Mutations in a minibinder against an HTH arsR-type domain-containing protein

The target is an HTH arsR-type domain-containing protein from Pseudonocardia.

Target sequence: MHAPTRLSLLSLLSATDRIEFGLLRDGLALSDSALSKQLGILEEAGLVALERDGVGRGKRVRVRMTDSGRRTFDDHVAALQAIVRRGAPGPPSQSTSAS

Starting binder sequence: EEERERRRRRRRARRIKRKLKLLKRLIGVIAKSNGIPDDEKEKLISIVEEAMDEVDEDPPDNVGDIVEKLKEKFEKFNSLAKYLVVLLVVLLLQ

In silico complex, binder last:
């Protein structure tokens, strides 16, 4: 629910310009309160921005990644891809696991 | 020894498939958000479902094999390929 959920949120936001709260909630199978909590953590860290669209009854909340969020996410992805490359099917020996 | 190895392969297969099931759902989110036609979305989902079947039969030791195979197939959908590969990597390494 914590760090893995936030990475999935950022991954979706990296693939779309802006996404509605409801679509994020349903796609990640989260409750309103659970998604709000995760977005709050990301917003406080400056990684996402919440945008209220329109006025009246049908207020919509859209979520987007900030410039800082994109840089942070891109750095994290590069590290993950390096890990995947090290575990690629070269020598599948487990003797290097200790280092 | 052989039975212990077989149980590890089954657990690895289940873990990988759980992540690929999530990838399918998130492809739906990305497609809806980007206005991708349903037939294109279904092709992307079919690629993931094929990978899930292969994992059932022979779960890889290294998730890099899955990433390389799916990257190749996703590249036929140029505009989404890089995002789907990133999402795949994030999901598989969680």
């Amino acid at each position: 629910m914590h760090a893995p959920t936030r990475l999935s949120l950022l991954s979706l936001l990296s693939a779309t310009d802006r996404i509605e709260f409801g679509l994020l909630r349903d796609g990640l199978a989260l409750s309103d309160s659970a998604l709000s909590k995760q977005l709050g953590i990301l917003e406080e860290a400056g990684l996402v921005a919440l945008e209220r669209d329109g006025v009246g009854r049908g207020k919509r909340v859209r979520v987007r990644m900030t410039d800082s969020g994109r840089r942070t996410f891109d750095d994290h992805v590069a590290a993950l891809q390096a890990i995947v490359r090290r575990g690629a099917p070269g020598p599948p020996s487990q003797s290097t696991s200790a280092s | 020894e052989e039975e212990r190895e077989r149980r590890r392969r089954r657990r690895r297969a289940r873990r990988i498939k759980r992540k690929l099931k999530l990838l399918k759902r998130l492809i739906g989110v990305i497609a809806k958000s980007n206005g991708i036609p349903d037939d294109e979305k279904e092709k992307l989902i079919s690629i993931v479902e094929e990978a899930m079947d292969e994992v059932d039969e022979d779960p890889p030791d290294n998730v890099g094999d899955i990433v390389e195979k799916l990257k190749e197939k996703f590249e036929k959908f140029n505009s989404l390929a890089k995002y789907l590969v990133v999402l795949l990597v994030v999901l598989l390494l969680q």

Every structure and every outcome below is computed by a model rather than measured, and no experiment confirms any of them.

Mutant 1. Q: The first mutation is Y83H, on the binder's helix 4. Tyr83 packs against the target's Ser14 and Ala15. What happens when this large aromatic ring gives way to the smaller, more polar histidine?
A: Computed binding goes up, so H83 joins the working design. His83 still packs on Ala15 and now hydrogen-bonds to the backbone of Ser14. That new polar contact probably outweighs the lost bulk, even though the binder's Gln94 loses its hydrogen bond to the backbone of Pro4.

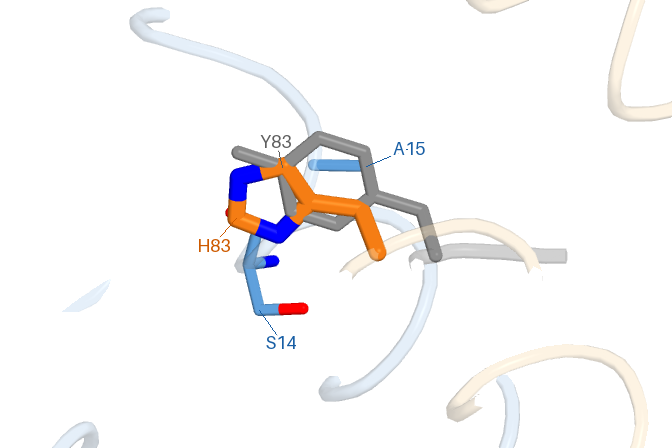
Close-up of Y83H, with the old side chain gray, the new one orange, and the target's Ser14 and Ala15 blue. Only one of the repeated predictions is pictured each time, with dashes for its possible hydrogen bonds; a bond that most other predictions lack is treated as absent in the text.

Mutant 2. Q: In helix 1, Arg25 packs on the target's Gly27 and hydrogen-bonds to its backbone. R25I swaps this charged side chain for a greasy one. Does the exchange matter?
A: Hardly: the mutation is predicted to be tolerated, and the working design stays as it is. Ile25 gives up the hydrogen bond but packs on the target's Met1 and Leu28. Nearby, the binder's Ser33 and Asn34 each pick up a hydrogen bond to Thr16, and Leu22 reaches Pro4. These gains may offset the loss.

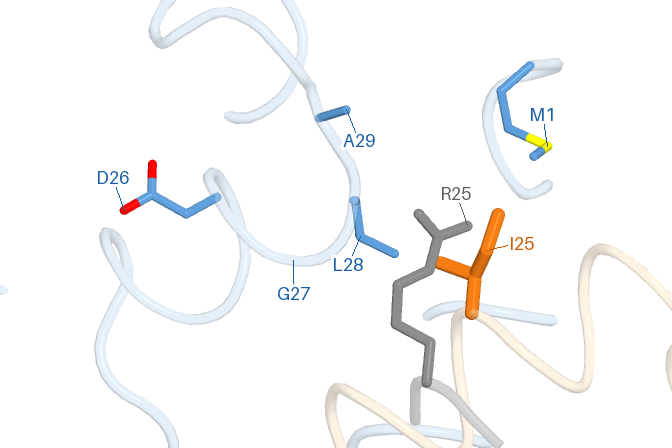
Close-up of R25I beside the target's Met1, Asp26, Gly27, Leu28 and Ala29.

Mutant 3. Q: Two mutations arrive together, V29T in helix 1 and Q94M in the loop at the binder's end. Val29 packs on the target's Leu12 and Gly27, while Gln94 packs on Pro4 and hydrogen-bonds to Ser8. How does the pair fare?
A: It underperforms the working design in silico, which therefore remains unchanged. Thr29 still finds Leu12 and now Leu23, whereas Met94 keeps Pro4 but cannot replace the hydrogen bond to Ser8. That lost bond is a plausible cause, though the pair doesn't separate the two effects.

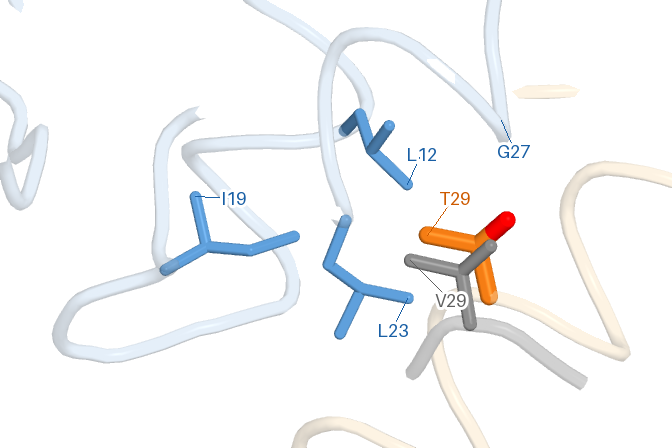
Close-up of V29T beside the target's Leu12, Ile19, Leu23 and Gly27.

Mutant 4. Q: N62V and V89F are tried together. Asn62, in a loop, packs on the target's Gly87; Val89, in helix 4, packs on Leu80 and Gln81. Can the interface take a greasier loop and a bulkier helix?
A: The pair is predicted to be strongly damaging and is not carried forward. The model no longer places the binder with confidence, so there are no dependable new contacts to read. The bulk of Phe89 may be hard to fit, but the blame cannot be divided between the two mutations.

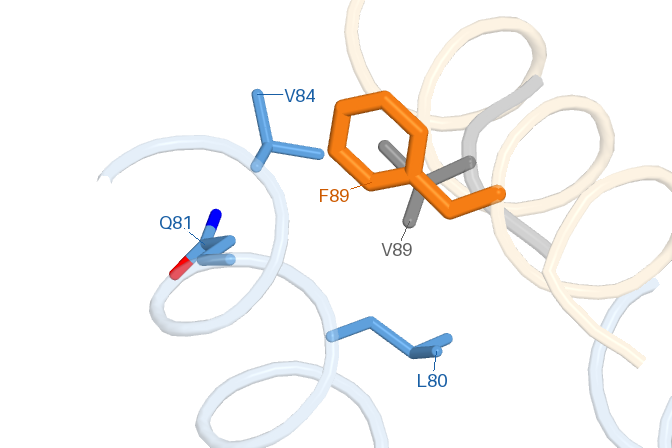
Close-up of V89F beside the target's Leu80, Gln81 and Val84.

Mutant 5. Q: L26Q and S33N both make helix 1 more polar. Leu26 packs on the target's Leu12 and Leu28, while Ser33 makes only slight contact with Thr16, Arg18, Ile19 and Leu23. Is polarity welcome here?
A: The predicted gain is large, and both mutations enter the working design. Gln26 packs on Leu12 and Gly27 and hydrogen-bonds to the backbone of Gly27. Asn33 hydrogen-bonds to the backbones of Thr16 and Arg18 and packs on Thr16, Ile19 and Leu23. Arg25 also gains a hydrogen bond to the backbone of Asp26. The new hydrogen bonds likely drive the gain, but the two mutations' shares are unknown.

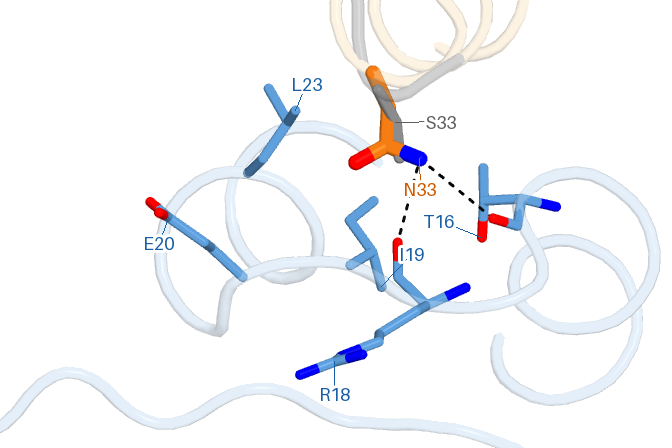
Close-up of S33N beside the target's Thr16, Arg18, Ile19, Glu20 and Leu23.

Mutant 6. Q: Near the start of helix 1, Arg15 has no lasting contact with the target. What does R15I, which trades a positive charge for a hydrophobic side chain, do?
A: It leaves computed binding about level, and the working design is kept. Ile15 now packs on the target's Pro91, but this one added contact seems too minor to register.

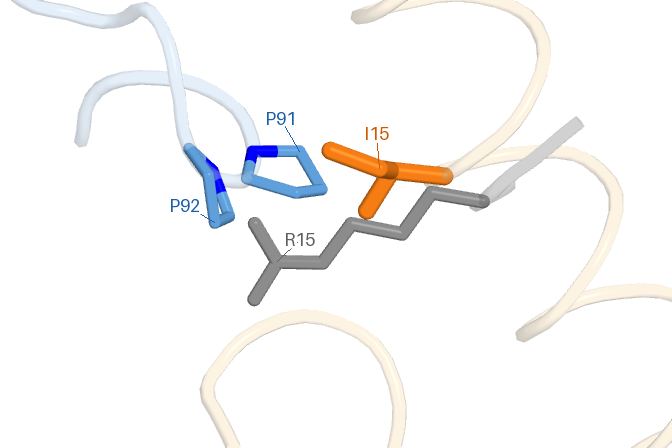
Close-up of R15I beside the target's Pro91 and Pro92.

Mutant 7. Q: Gly64, in helix 3, only grazes the target's Val84. G64S adds a small polar side chain. Does filling that space help?
A: Not noticeably; the mutation is predicted to be neutral, and Gly64 stays. Ser64 packs more firmly on Val84, yet so small a side chain probably adds little.

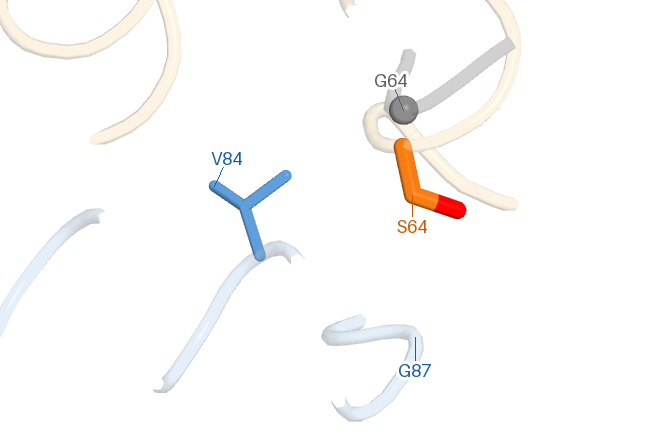
Close-up of G64S beside the target's Val84 and Gly87.

Mutant 8. Q: Met52 lies in helix 2 and has no steady contact with the target. M52I keeps the position hydrophobic but changes its shape. Is the effect felt at the interface?
A: The prediction shows no meaningful change, so Met52 remains. Ile52 does not touch the target either. Val90, in helix 4, gains packing on the target's Ser11, a shift the mutation itself doesn't explain.

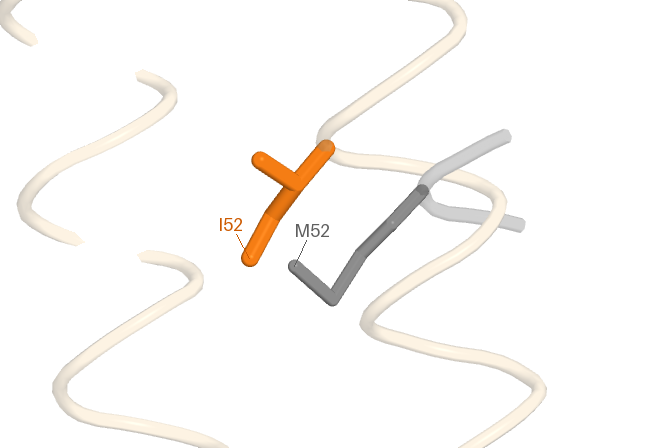
Close-up of M52I, with no target residue near enough to be drawn.

Mutant 9. Q: G64S returns, this time with V67I, also in helix 3. Gly64 grazes the target's Val84 and Val67 packs on it. Does a slightly larger hydrophobic side chain at 67 improve matters?
A: The mutant performs on a par with the working design in silico and is not adopted. Ile67 packs on Val84 just as Val67 did, and Ser64 makes only light contact. In helix 1, Ile30 loses its packing on Thr16 and Asn33 its hydrogen bond to that residue's backbone. Why these losses carry no visible cost is unclear.

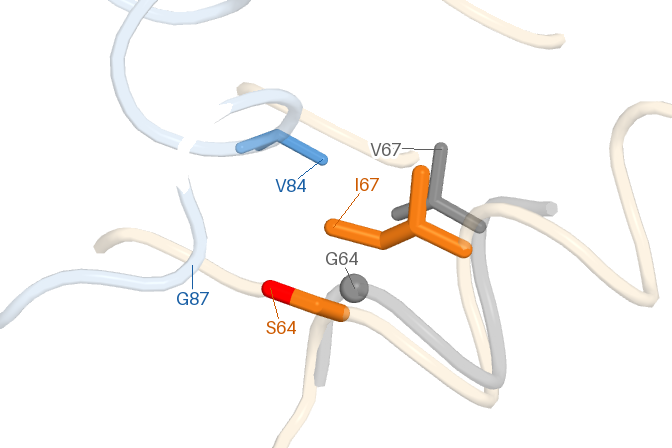
Close-up of G64S and V67I beside the target's Val84 and Gly87.

Mutant 10. Q: Val90, in helix 4, packs on the target's Leu7 and Ser8. V90L is a conservative mutation that stays hydrophobic and adds a little size. Is the extra reach useful?
A: It is predicted to be severely damaging, and Val90 is retained. Leu90 holds Leu7 but not Ser8. Although His83 gains a hydrogen bond to Ser14, Val67 and Leu93 both lose Val84, and Gln94 loses its hydrogen bond to the backbone of Pro4. The larger side chain probably disturbs a close fit.

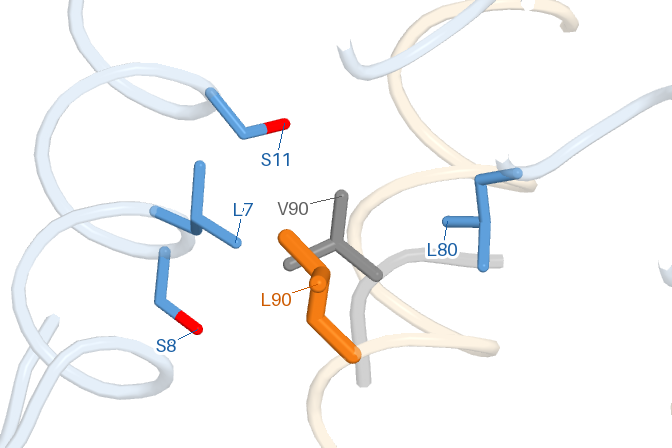
Close-up of V90L beside the target's Leu7, Ser8, Ser11 and Leu80.

Mutant 11. Q: Glu54, in helix 2, has no steady target contact. E54D keeps the negative charge on a shorter side chain. Does the length matter?
A: Computed binding barely moves, and the working design is unchanged. Asp54 makes no steady contact either, which fits a position away from the interface whose charge is preserved.

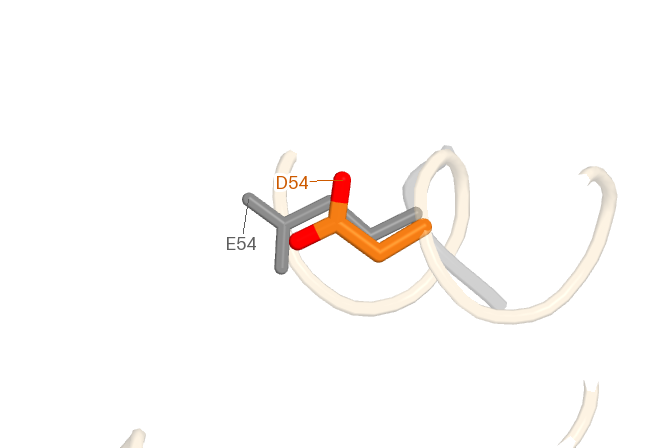
Close-up of E54D, with no target residue near enough to be drawn.

Mutant 12. Q: I30S and L93K replace two hydrophobic side chains. Ile30, in helix 1, packs on the target's Leu12, Ala15 and Thr16; Leu93, in helix 4, packs on Leu80 and Val84. Can these places be polar?
A: The predicted loss is large, and neither mutation is kept. The modelled placement becomes unreliable, so new contacts cannot be read. Removing greasy surface from two largely hydrophobic patches is the likely reason, but the pair doesn't show which mutation costs more.

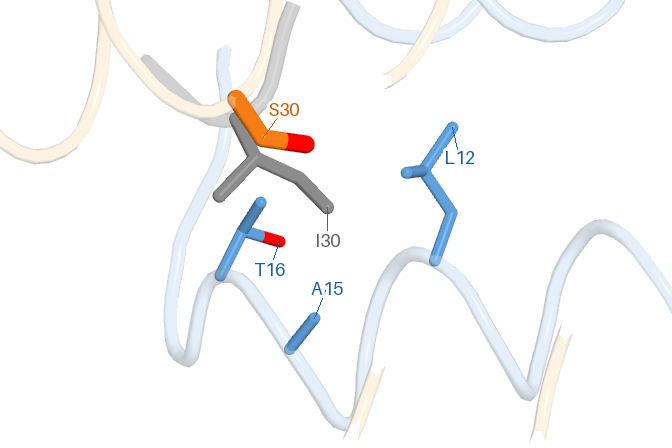
Close-up of I30S, the mutant laid onto the earlier design's pose, beside the target's Leu12, Ala15 and Thr16.

Mutant 13. Q: G64S appears again, now with E68K, which reverses a charge in helix 3. Gly64 grazes the target's Val84, and Glu68 has no steady contact. What does the pair do?
A: It is predicted to be tolerated, without a gain that would change the working design. Ser64 hydrogen-bonds to the backbone of Val84 and packs on Gly87, while Lys68 comes only lightly near Val84 and Arg85. Val89 also gains Val84, but Gln94 loses its hydrogen bond to the backbone of Pro4, so gains and losses may cancel.

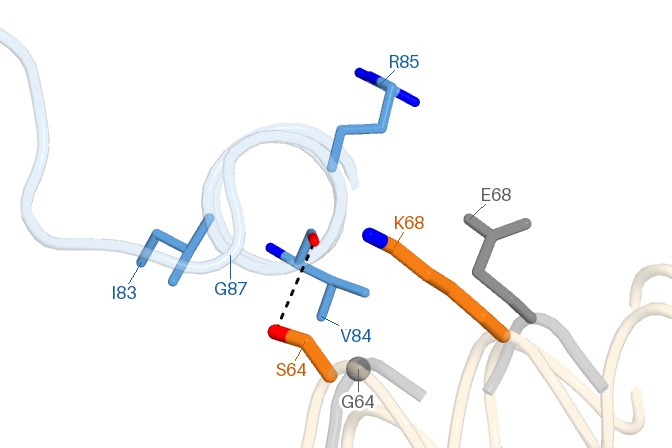
Close-up of G64S and E68K beside the target's Ile83, Val84, Arg85 and Gly87.

Mutant 14. Q: Q26V and N33V make two helix 1 positions hydrophobic. Gln26 packs on the target's Leu12 and Gly27 and hydrogen-bonds to the backbone of Gly27. Asn33 hydrogen-bonds to the backbones of Thr16 and Arg18 and packs on Thr16, Ile19 and Leu23. Can packing alone do the job?
A: The pair falls far below the working design in silico, so Gln26 and Asn33 stay. Val33 keeps all its packing and Val26 keeps Leu12, but the hydrogen bonds from both positions vanish, as does Arg25's to the backbone of Asp26. Their loss is the likeliest cause, shared between the mutations in unknown proportion.

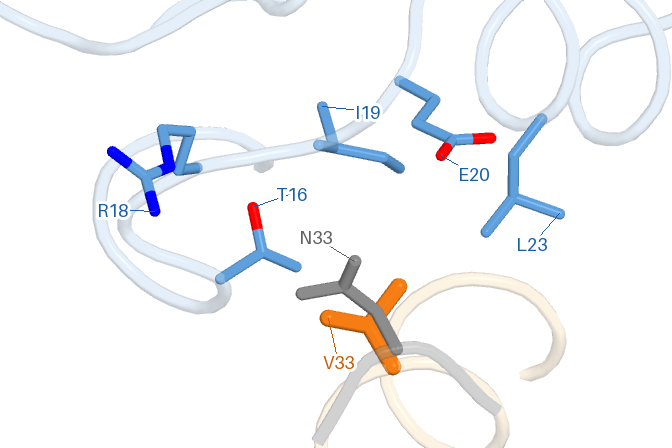
Close-up of N33V beside the target's Thr16, Arg18, Ile19, Glu20 and Leu23.

Mutant 15. Q: Val86, in helix 4, packs on the target's Phe73 and Val77. V86D puts a negative charge beside these hydrophobic residues. How is that received?
A: The mutation is predicted to be tolerated, and Val86 is kept. Asp86 still packs on Phe73 and Val77 and adds a hydrogen bond to Gln81, which may repay the cost of placing a charge there.

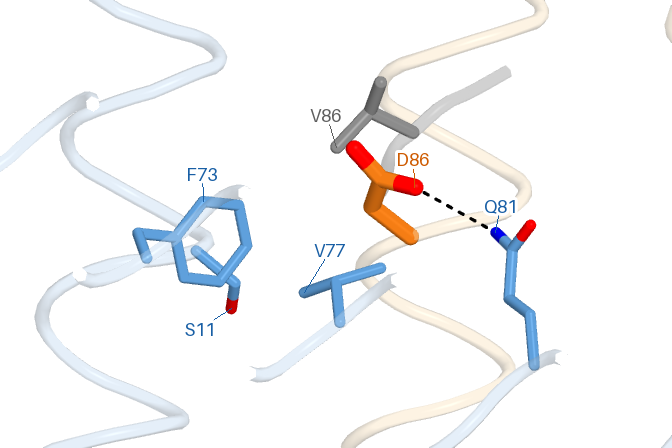
Close-up of V86D beside the target's Ser11, Phe73, Val77 and Gln81.

Mutant 16. Q: Gln94 packs on the target's Pro4, hydrogen-bonds to that residue's backbone and also hydrogen-bonds to Ser8. Q94L, tested alone, makes this end position hydrophobic. Is the trade a good one?
A: Computed binding goes down, and Gln94 remains in the working design. Leu94 packs on Pro4, Leu7 and Leu80, which is broader packing than before, but it can form neither hydrogen bond. Those bonds seem to be worth more here than added greasy contact.

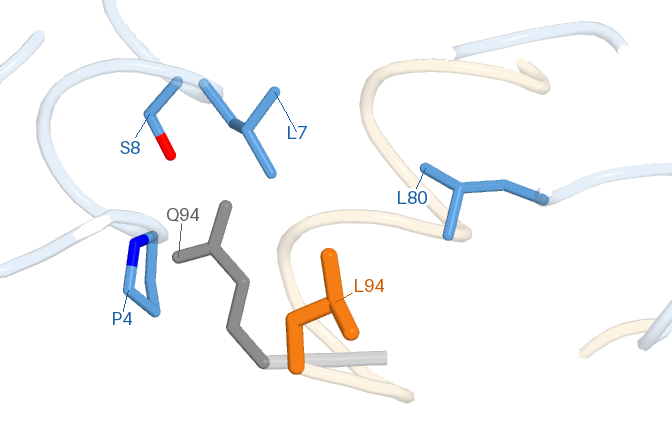
Close-up of Q94L beside the target's Pro4, Leu7, Ser8 and Leu80.

Mutant 17. Q: N34I and V90A are combined. Asn34, in helix 1, hydrogen-bonds to the backbone of the target's Ala15; Val90, in helix 4, packs on Leu7 and Ser8. What follows from a greasier 34 and a smaller 90?
A: The predicted loss is large, and the working design stands. Ile34 packs on Thr16 without the hydrogen bond, Ala90 retains only Leu7, and Leu93 lets go of Val84. Less packing and a missing hydrogen bond both fit the result, and the pair cannot rank them.

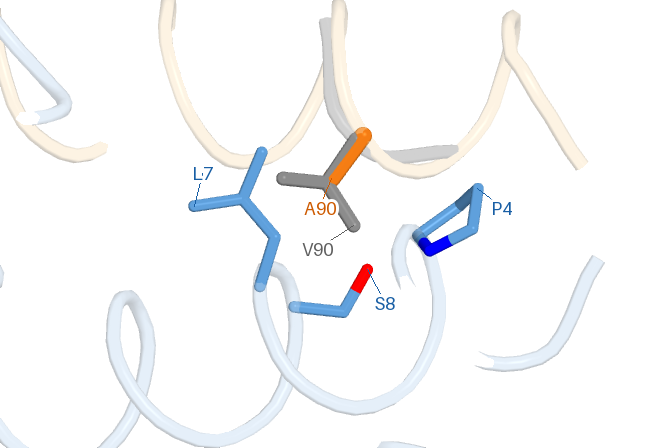
Close-up of V90A, the old binder laid onto the new pose, beside the target's Pro4, Leu7 and Ser8.

Mutant 18. Q: Asn62, in a loop, lightly touches the target's Gly87 and Ala88. N62D keeps nearly the same size but adds a negative charge. Does the charge count?
A: The model sees no real difference, and Asn62 stays. Asp62 packs on Gly87, so the modest contact at this edge survives in similar form.

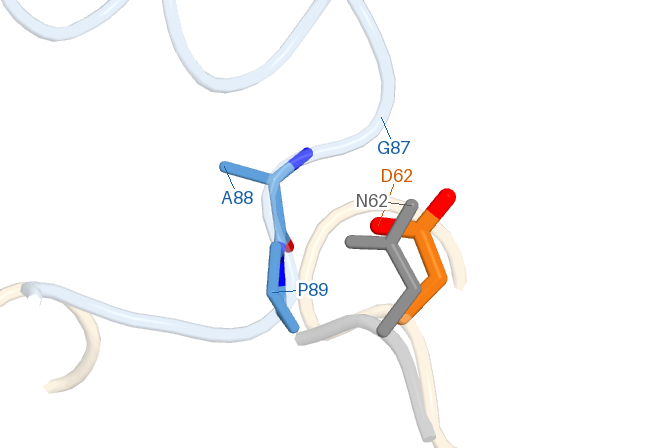
Close-up of N62D beside the target's Gly87, Ala88 and Pro89.

Mutant 19. Q: V89Q and V90N make two neighbouring helix 4 positions polar. Val89 packs on the target's Leu80, and Val90 on Leu7 and Ser8. Can hydrogen bonding substitute for greasy packing here?
A: The pair is predicted to be highly damaging and is not adopted. Gln89 still packs on Leu80, and Asn90 packs on Leu7 and hydrogen-bonds to Ser8. Yet Gln94 loses its hydrogen bonds to Ser8 and the backbone of Pro4, and Val67 loses Val84. Polar side chains probably suit this hydrophobic stretch poorly, though the mutations are not separated.

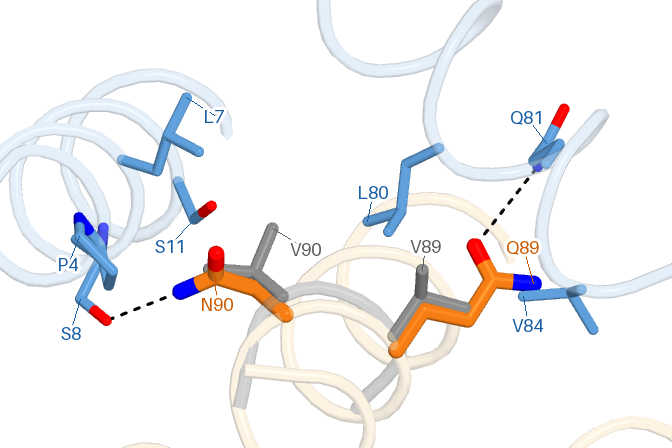
Close-up of V89Q and V90N beside the target's Pro4, Leu7, Ser8, Ser11, Leu80, Gln81 and Val84.

The overall best is the working design carrying Y83H, L26Q and S33N, with a large predicted gain over the starting binder.

Final binder sequence: EEERERRRRRRRARRIKRKLKLLKRQIGVIAKNNGIPDDEKEKLISIVEEAMDEVDEDPPDNVGDIVEKLKEKFEKFNSLAKHLVVLLVVLLLQ

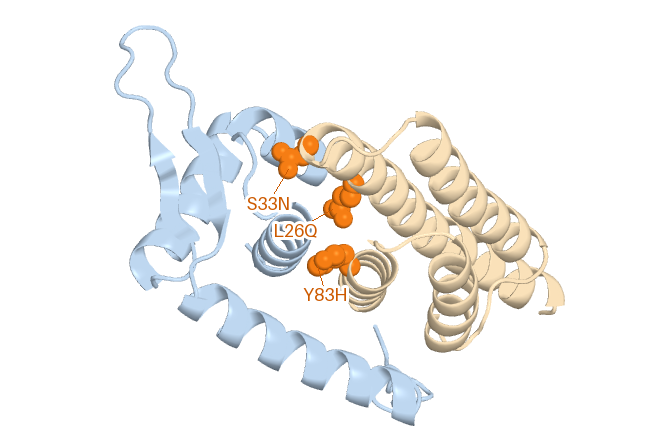
The whole final complex, target pale blue and binder pale orange, with the side chains that differ from the start as orange spheres.

What this target wants from a binder

The predictions favor a binder that joins hydrophobic packing to well-placed hydrogen bonds. In helix 1, positions 26 and 33 favor polar side chains that reach the target's backbone at Gly27, Thr16 and Arg18. Gln and Asn outperform both Leu with Ser and Val with Val, though always as a pair. Position 83 favors His over Tyr, and position 94 favors Gln: Leu alone is worse there, and Met is worse alongside V29T.

Position 90 favors Val. Leu alone is strongly unfavorable, and Ala and Asn each fail in company with another mutation. Ile30 and Leu93 are best kept hydrophobic, since replacing both with polar residues is costly, although neither was tested alone. Val89 also looks worth keeping, with the same doubt.

Elsewhere there is latitude. Asp is tolerated at 86 and 62, and Ile at 25 in the earlier working design. Changes at 15, 52, 54 and 64 alter little, as do those at 67 and 68 when paired with G64S. The main things to avoid are giving up hydrogen bonds for extra greasy contact at 26, 33 and 94, and resizing the side chain at 90.